Target, a DUF296 domain-containing protein from Streptomyces: MLTIEIPQDVEMMGRLTEELERRGVRDGAIASVIGAVDECTVSTMPRGDASSDVLRTYTDPLEMFGSGEVRDGVPHVHAVFGTADGSAVAGHVHAATARTWFVRVYVIPSA

Starting nanobody, numbered sequentially along the chain: EVQLVESGGGLVQAGGSLRLSCVASGITIDESALAWYRQPPGNERDWVATIVLDRTYYADSVKGRFTVSRDNAKNTLYLQMNSLEPEDTATYYCWDHSKSIWGQGTLVTVSS

The predicted pose of the binder on its target:
Amino acid sequence: MLTIEIPQDVEMMGRLTEELERRGVRDGAIASVIGAVDECTVSTMPRGDASSDVLRTYTDPLEMFGSGEVRDGVPHVHAVFGTADGSAVAGHVHAATARTWFVRVYVIPSA
Amino acid sequence: EVQLVESGGGLVQAGGSLRLSCVASGITIDESALAWYRQPPGNERDWVATIVLDRTYYADSVKGRFTVSRDNAKNTLYLQMNSLEPEDTATYYCWDHSKSIWGQGTLVTVSS
Repeated sequence: MLTIEIPQDVEMMGRLTEELERRGVRDGAIASVIGAVDECTVSTMPRGDASSDVLRTYTDPLEMFGSGEVRDGVPHVHAVFGTADGSAVAGHVHAATARTWFVRVYVIPSA
Repeated sequence: EVQLVESGGGLVQAGGSLRLSCVASGITIDESALAWYRQPPGNERDWVATIVLDRTYYADSVKGRFTVSRDNAKNTLYLQMNSLEPEDTATYYCWDHSKSIWGQGTLVTVSS
């Protein structure tokens, strides 16, 4: 199992892709994503249409956890982000950045 | 259906500038999460920049030198590369996060 730490002021999905490539991970499980971010962009699907995306950016301190997979060297992460009022937003993560804390990613490579 | 076609690559001297284009069809570029990656000869693919909604993000190695932008009327993503170094030599790809679609790439060679 690999552990990848995403530091402050760097975009998580871009850095994660670089780290997976550097470590030779082409395919595998992202068993856990845990941390806190100050900004994220996630997508969901419109009501009644699973083939389209709705993107939304949240600019607020957010506790987060998620999981996903690596396919052909590309990470796919779905995550839940806790909001200040105790609600949650969730979806397919396209970008996230920590400015106060960090994100740690646990990866299980396939064969 | 979805296509991404990169262009604008070529041979350039160190310190020079180049602008890459990625023309999209089958998607609307201002409603997509898009990125530039590059693959140096004989090496792994590196992330370069991401643009999503009104946000842009850059790898540390290109911050201050590269700028990602888009022209919604032309459905085209751009990468403006300034102060080029030999280490920037690579095939540059644009990529759509949602569709997991790569372009064919455009080669940039930076000579000393």

All structures and binding effects described here were computed, not measured.

## Mutant 1: position 50

Carrying T to V at position 50, in CDR2, the binder was predicted to attach less firmly. T50 had only grazed target E11, yet the valine mutant could not be placed reliably on the target. Valine keeps threonine's shape without its hydroxyl, so that group may have mattered, though the contacts did not show how.

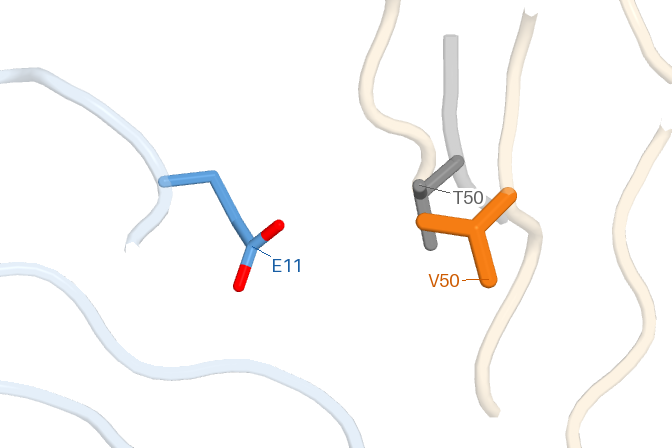
T to V at position 50 near target E11, with the old side chain gray, the new one orange and target residues blue. Each close-up shows one of several predicted models, with close polar atoms joined by dashes; the description keeps to bonds found in a majority of the models.

## Mutant 2: positions 53 and 55

Here L to F at position 53 and R to N at position 55 sharply lowered predicted binding. In CDR2, L53 had rested against target L55 and R56, while binder R55 formed a salt bridge with target E39. The mutant had no dependable binding geometry. The bulkier ring or the shorter, uncharged side chain could have been responsible.

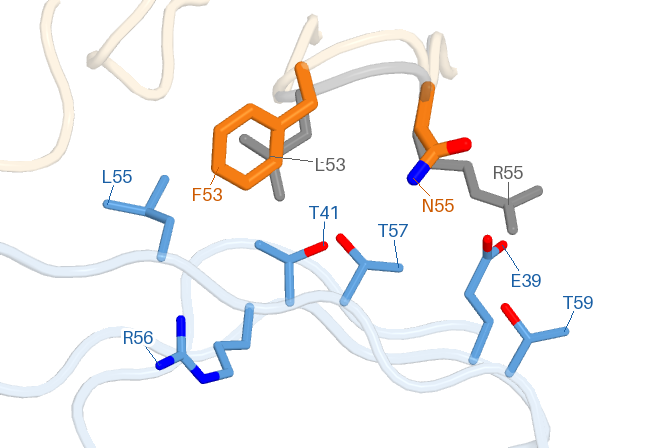
L to F at position 53 and R to N at position 55, with target E39, L55 and R56.

## Mutant 3: positions 31 and 32

The complex bearing E to D at position 31 and S to H at position 32 was likely tighter than the starting one. Both CDR1 residues had brushed target L55. Afterward D31 lightly touched target D53 and L55, and H32 had no lasting contact. Elsewhere, binder R45 gained a salt bridge to target E21, while binder S98 lost its hydrogen bond to target D53. The benefit may have been indirect. This became the working design.

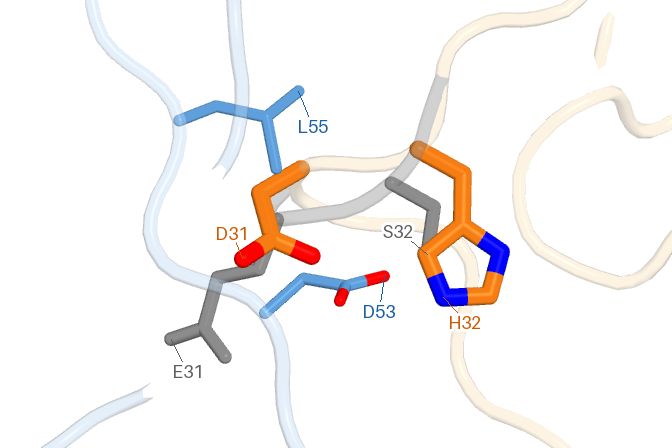
E to D at position 31 and S to H at position 32, with target D53 and L55.

## Mutant 4: positions 55 and 97

R to Q at position 55 and H to Q at position 97 seemed favorable to predicted binding. Binder Q55 traded the salt bridge with target E39 for hydrogen bonds to T41 and T57, strand residues whose hydroxyls suit an amide. In CDR3, Q97 stayed against target H94 but lost histidine's hydrogen bonds to H92 and the V93 backbone. The pose also shifted, giving framework E44 a salt bridge with target R26. Neither swap could be credited alone, and both were kept.

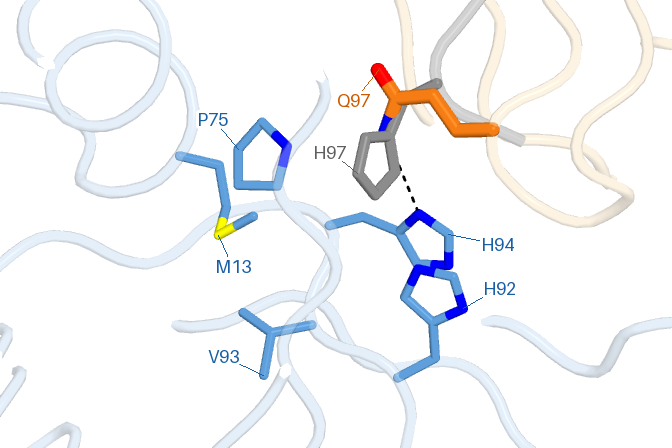
H to Q at position 97, with target H92, V93 and H94.

## Mutant 5: position 98

With S to N at position 98, the binder was expected to hold the target more firmly. S98, in CDR3, had by now regained its hydrogen bond to target D53, and N98 lay against that loop residue instead. The larger amide may have fitted this polar spot better, even though binder V52 lost contact with target H94. The swap joined the working design.

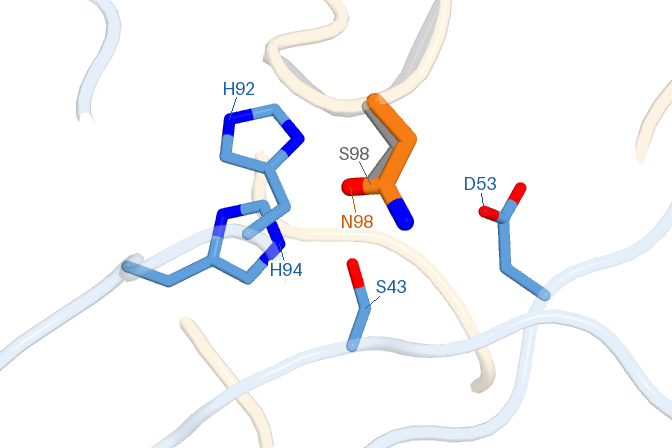
S to N at position 98, with target S43, D53, H92 and H94.

## Mutant 6: positions 98 and 100

N to H at position 98 and S to N at position 100 greatly reduced computed binding. Binder N98 had leaned on target D53, whereas S100 had no regular partner. The mutant found no convincing placement. A rigid ring may have fitted poorly beside D53, but the other CDR3 swap could not be excluded.

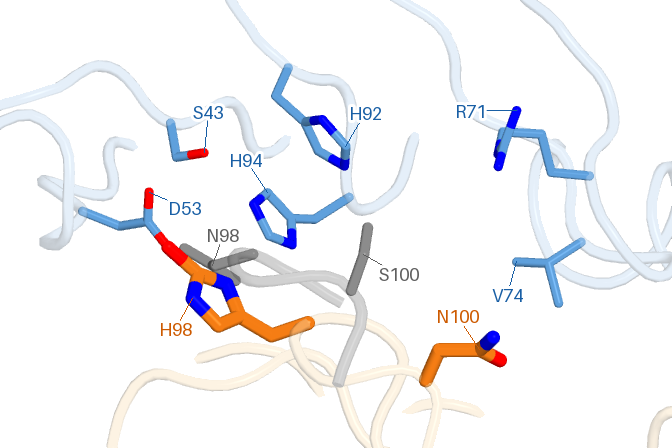
N to H at position 98 and S to N at position 100, with target D53, V74 and H94.

## Mutant 7: positions 57 and 99

With Y to L at position 57 and K to L at position 99, the complex was likely far looser than with the working design. Y57, in CDR2, had lain against target E11 and A95. K99, in CDR3, had made a hydrogen bond to the target's S51 backbone and a salt bridge to D53. Leucine supplies neither a broad ring nor a charged tip, and either loss might explain the unresolved pose.

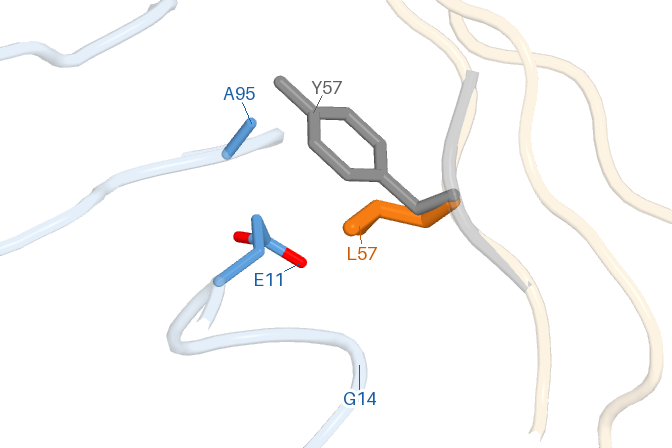
Y to L at position 57, overlaid on the earlier design's pose, with target E11, G14 and A95.

## Mutant 8: positions 53 and 100

L to V at position 53 and S to N at position 100 appeared strongly unfavorable to predicted binding. Binder L53 had made a hydrophobic contact with target L55, and the mutant's position on the target was uncertain. Valine may have fitted poorly there, but N100, also present in mutant 6, remained a suspect.

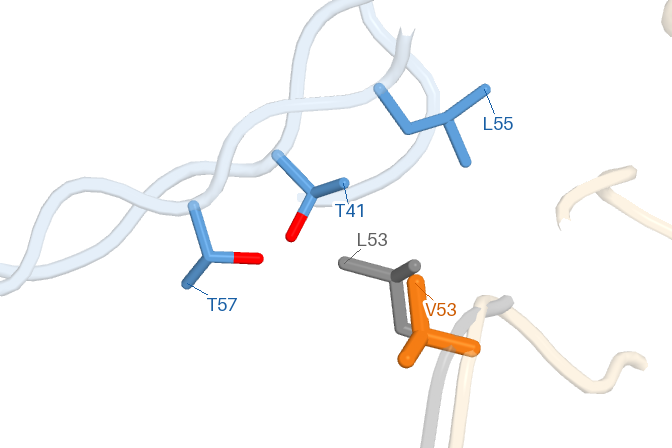
L to V at position 53, with target T41, L55 and T57.

## Mutant 9: positions 57 and 59

Carrying Y to S at position 57 and A to V at position 59, the binder was predicted to attach much less firmly. Serine only skimmed target E11 and lost tyrosine's contact with A95. V59, also in CDR2, pressed on the target's helical E18, which alanine had scarcely reached, while binder V52 left target L55. The added contact apparently could not replace the ring.

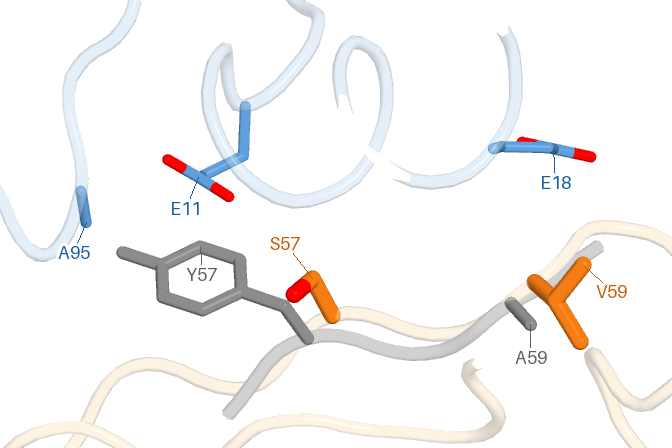
Y to S at position 57 and A to V at position 59, with target E11, E18 and A95.

## Mutant 10: positions 57 and 59

Here Y to K at position 57 and A to N at position 59 steeply lowered modelled binding. Lysine might in principle pair with target E11, but no reliable pose emerged. Its flexible chain may have been a poor substitute for the ring against target E11 and A95, or N59 may have crowded target E18.

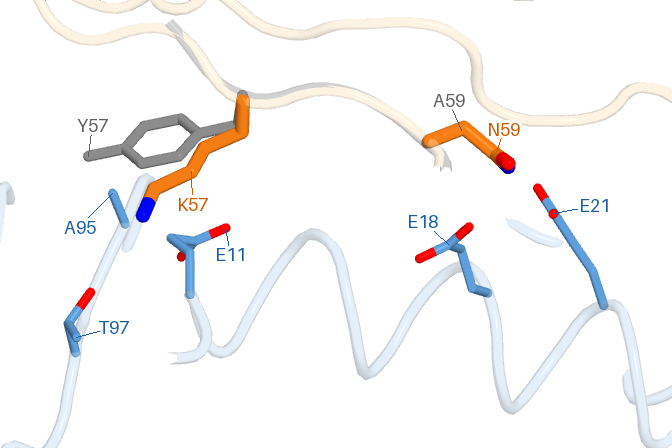
Y to K at position 57 and A to N at position 59, overlaid on the earlier design's pose, with target E11, E18 and A95.

## Mutant 11: positions 31 and 53

The complex bearing D to P at position 31 and L to P at position 53 was likely about as tight as with the working design. P31 stayed at the fringe of target D53 and L55, and P53 preserved the nonpolar contact with target L55. Hydrogen bonds elsewhere were both gained and lost, perhaps cancelling out. The prolines were not retained.

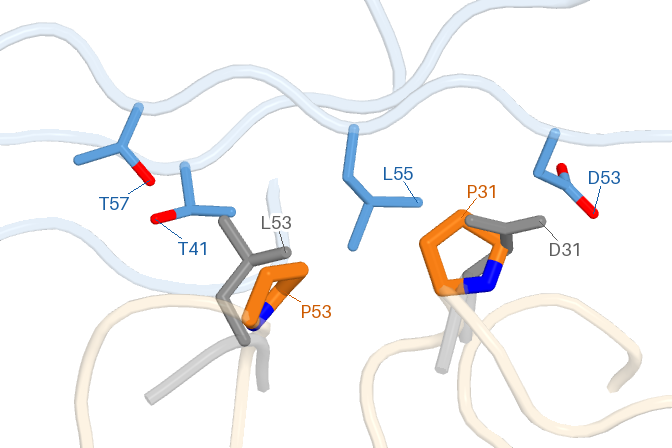
D to P at position 31 and L to P at position 53, with target D53 and L55.

## Mutant 12: positions 97 and 98

Q to N at position 97 and N to Q at position 98 seemed to benefit predicted binding. The shorter N97 kept both the hydrogen bond and the close contact with target H94. The longer Q98 reached H94 while still meeting target D53. This exchange of lengths may have seated CDR3 better, despite the loss of binder K99's salt bridge to D53. Both swaps entered the working design.

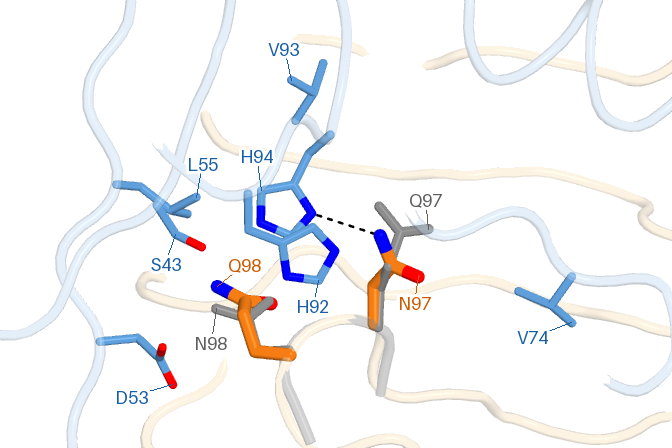
Q to N at position 97 and N to Q at position 98, with target D53, H92 and H94.

## Mutant 13: positions 30 and 52

With D to E at position 30 and V to I at position 52, the binder was expected to attach with about equal firmness. Position 30, in CDR1, lost its faint touch on target L55. In CDR2, I52 met target T41 and H94, where valine had met L55, and binder Q55 lost its hydrogen bond to T41. Contacts seemed merely redistributed, and the working design stood.

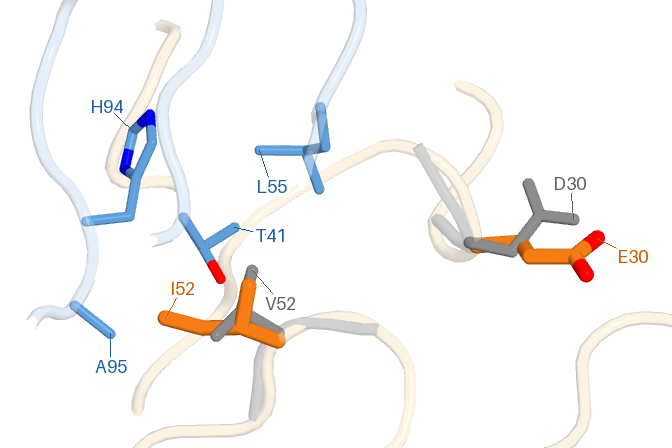
D to E at position 30 and V to I at position 52, with target T41, L55 and H94.

## Mutant 14: position 97

N to E at position 97 lowered computed binding. Glutamate kept a hydrogen bond to target H94 but no longer nestled against it. Since similarly sized glutamine had managed both, the negative charge was a plausible cause.

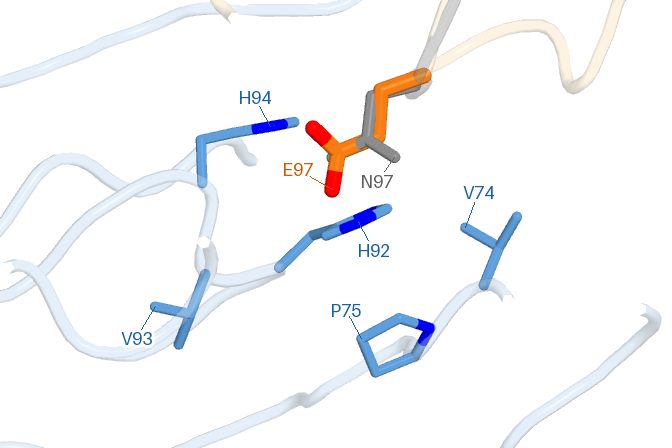
N to E at position 97, with target V74, H92 and H94.

## Mutant 15: positions 57 and 59

With Y to R at position 57 and A to V at position 59, the complex was likely much looser. Binder Y57's contacts with target E11 and A95 gave way to an uncertain pose. Every replacement of this tyrosine had now fared badly, suggesting a need for its ring, though each came with a second swap.

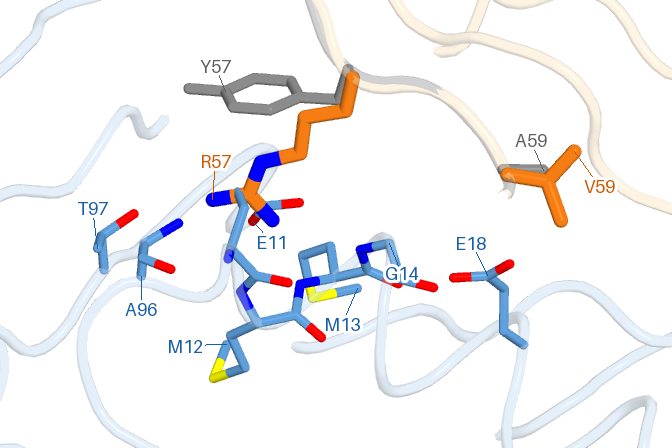
Y to R at position 57 and A to V at position 59, overlaid on the earlier design's pose, with target E11, G14 and E18.

## Mutant 16: positions 53 and 97

L to Y at position 53 and N to P at position 97 appeared highly detrimental to predicted binding. Binder L53 had touched target L55, and N97 had bonded to target H94, but the mutant had no trustworthy placement. Proline removes the side-chain amide and constrains the backbone, while tyrosine, like phenylalanine earlier, may have been too bulky.

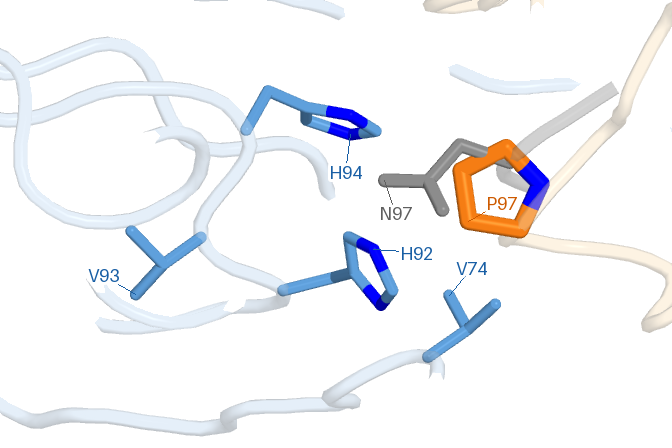
N to P at position 97, with target V74, H92, V93 and H94.

## The final design

Mutant 12 was the best overall, with a confidently modelled interface and far better predicted binding than the start. Its changed residues were D31, H32, Q55, N97 and Q98.

Final sequence: EVQLVESGGGLVQAGGSLRLSCVASGITIDDHALAWYRQPPGNERDWVATIVLDQTYYADSVKGRFTVSRDNAKNTLYLQMNSLEPEDTATYYCWDNQKSIWGQGTLVTVSS

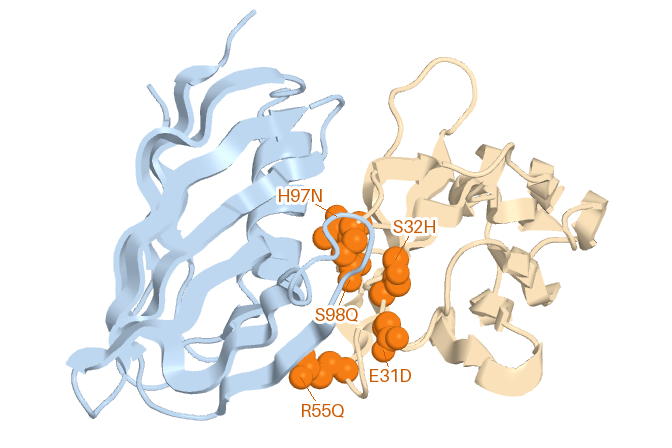
The final complex, with the target pale blue, the binder pale orange and side chains that differ from the start as orange spheres.

## What the predictions favor

In CDR3, the predictions favored neutral amides: N97 against target H94, and Q98 spanning target D53 and H94, beside K99 bonded to the target's S51 backbone. In CDR2, they favored Y57 against target E11 and A95, Q55 bonded to target T41, and nonaromatic, nonpolar residues at 52 and 53 near target L55, with leucine or proline tolerated at 53.

The supporting contacts were never varied: binder A33 met target H94, Y37, W95 and W102 gathered around target V74, W47 lay along the helix at G14, T17 and E18, and E44 paired with target R26.

The clearest swaps to avoid were valine at binder position 50 and glutamate at 97. Paired swaps also argued, less directly, against replacing Y57 or K99, and against aromatics or valine at 53, proline at 97, histidine at 98 and asparagine at 100.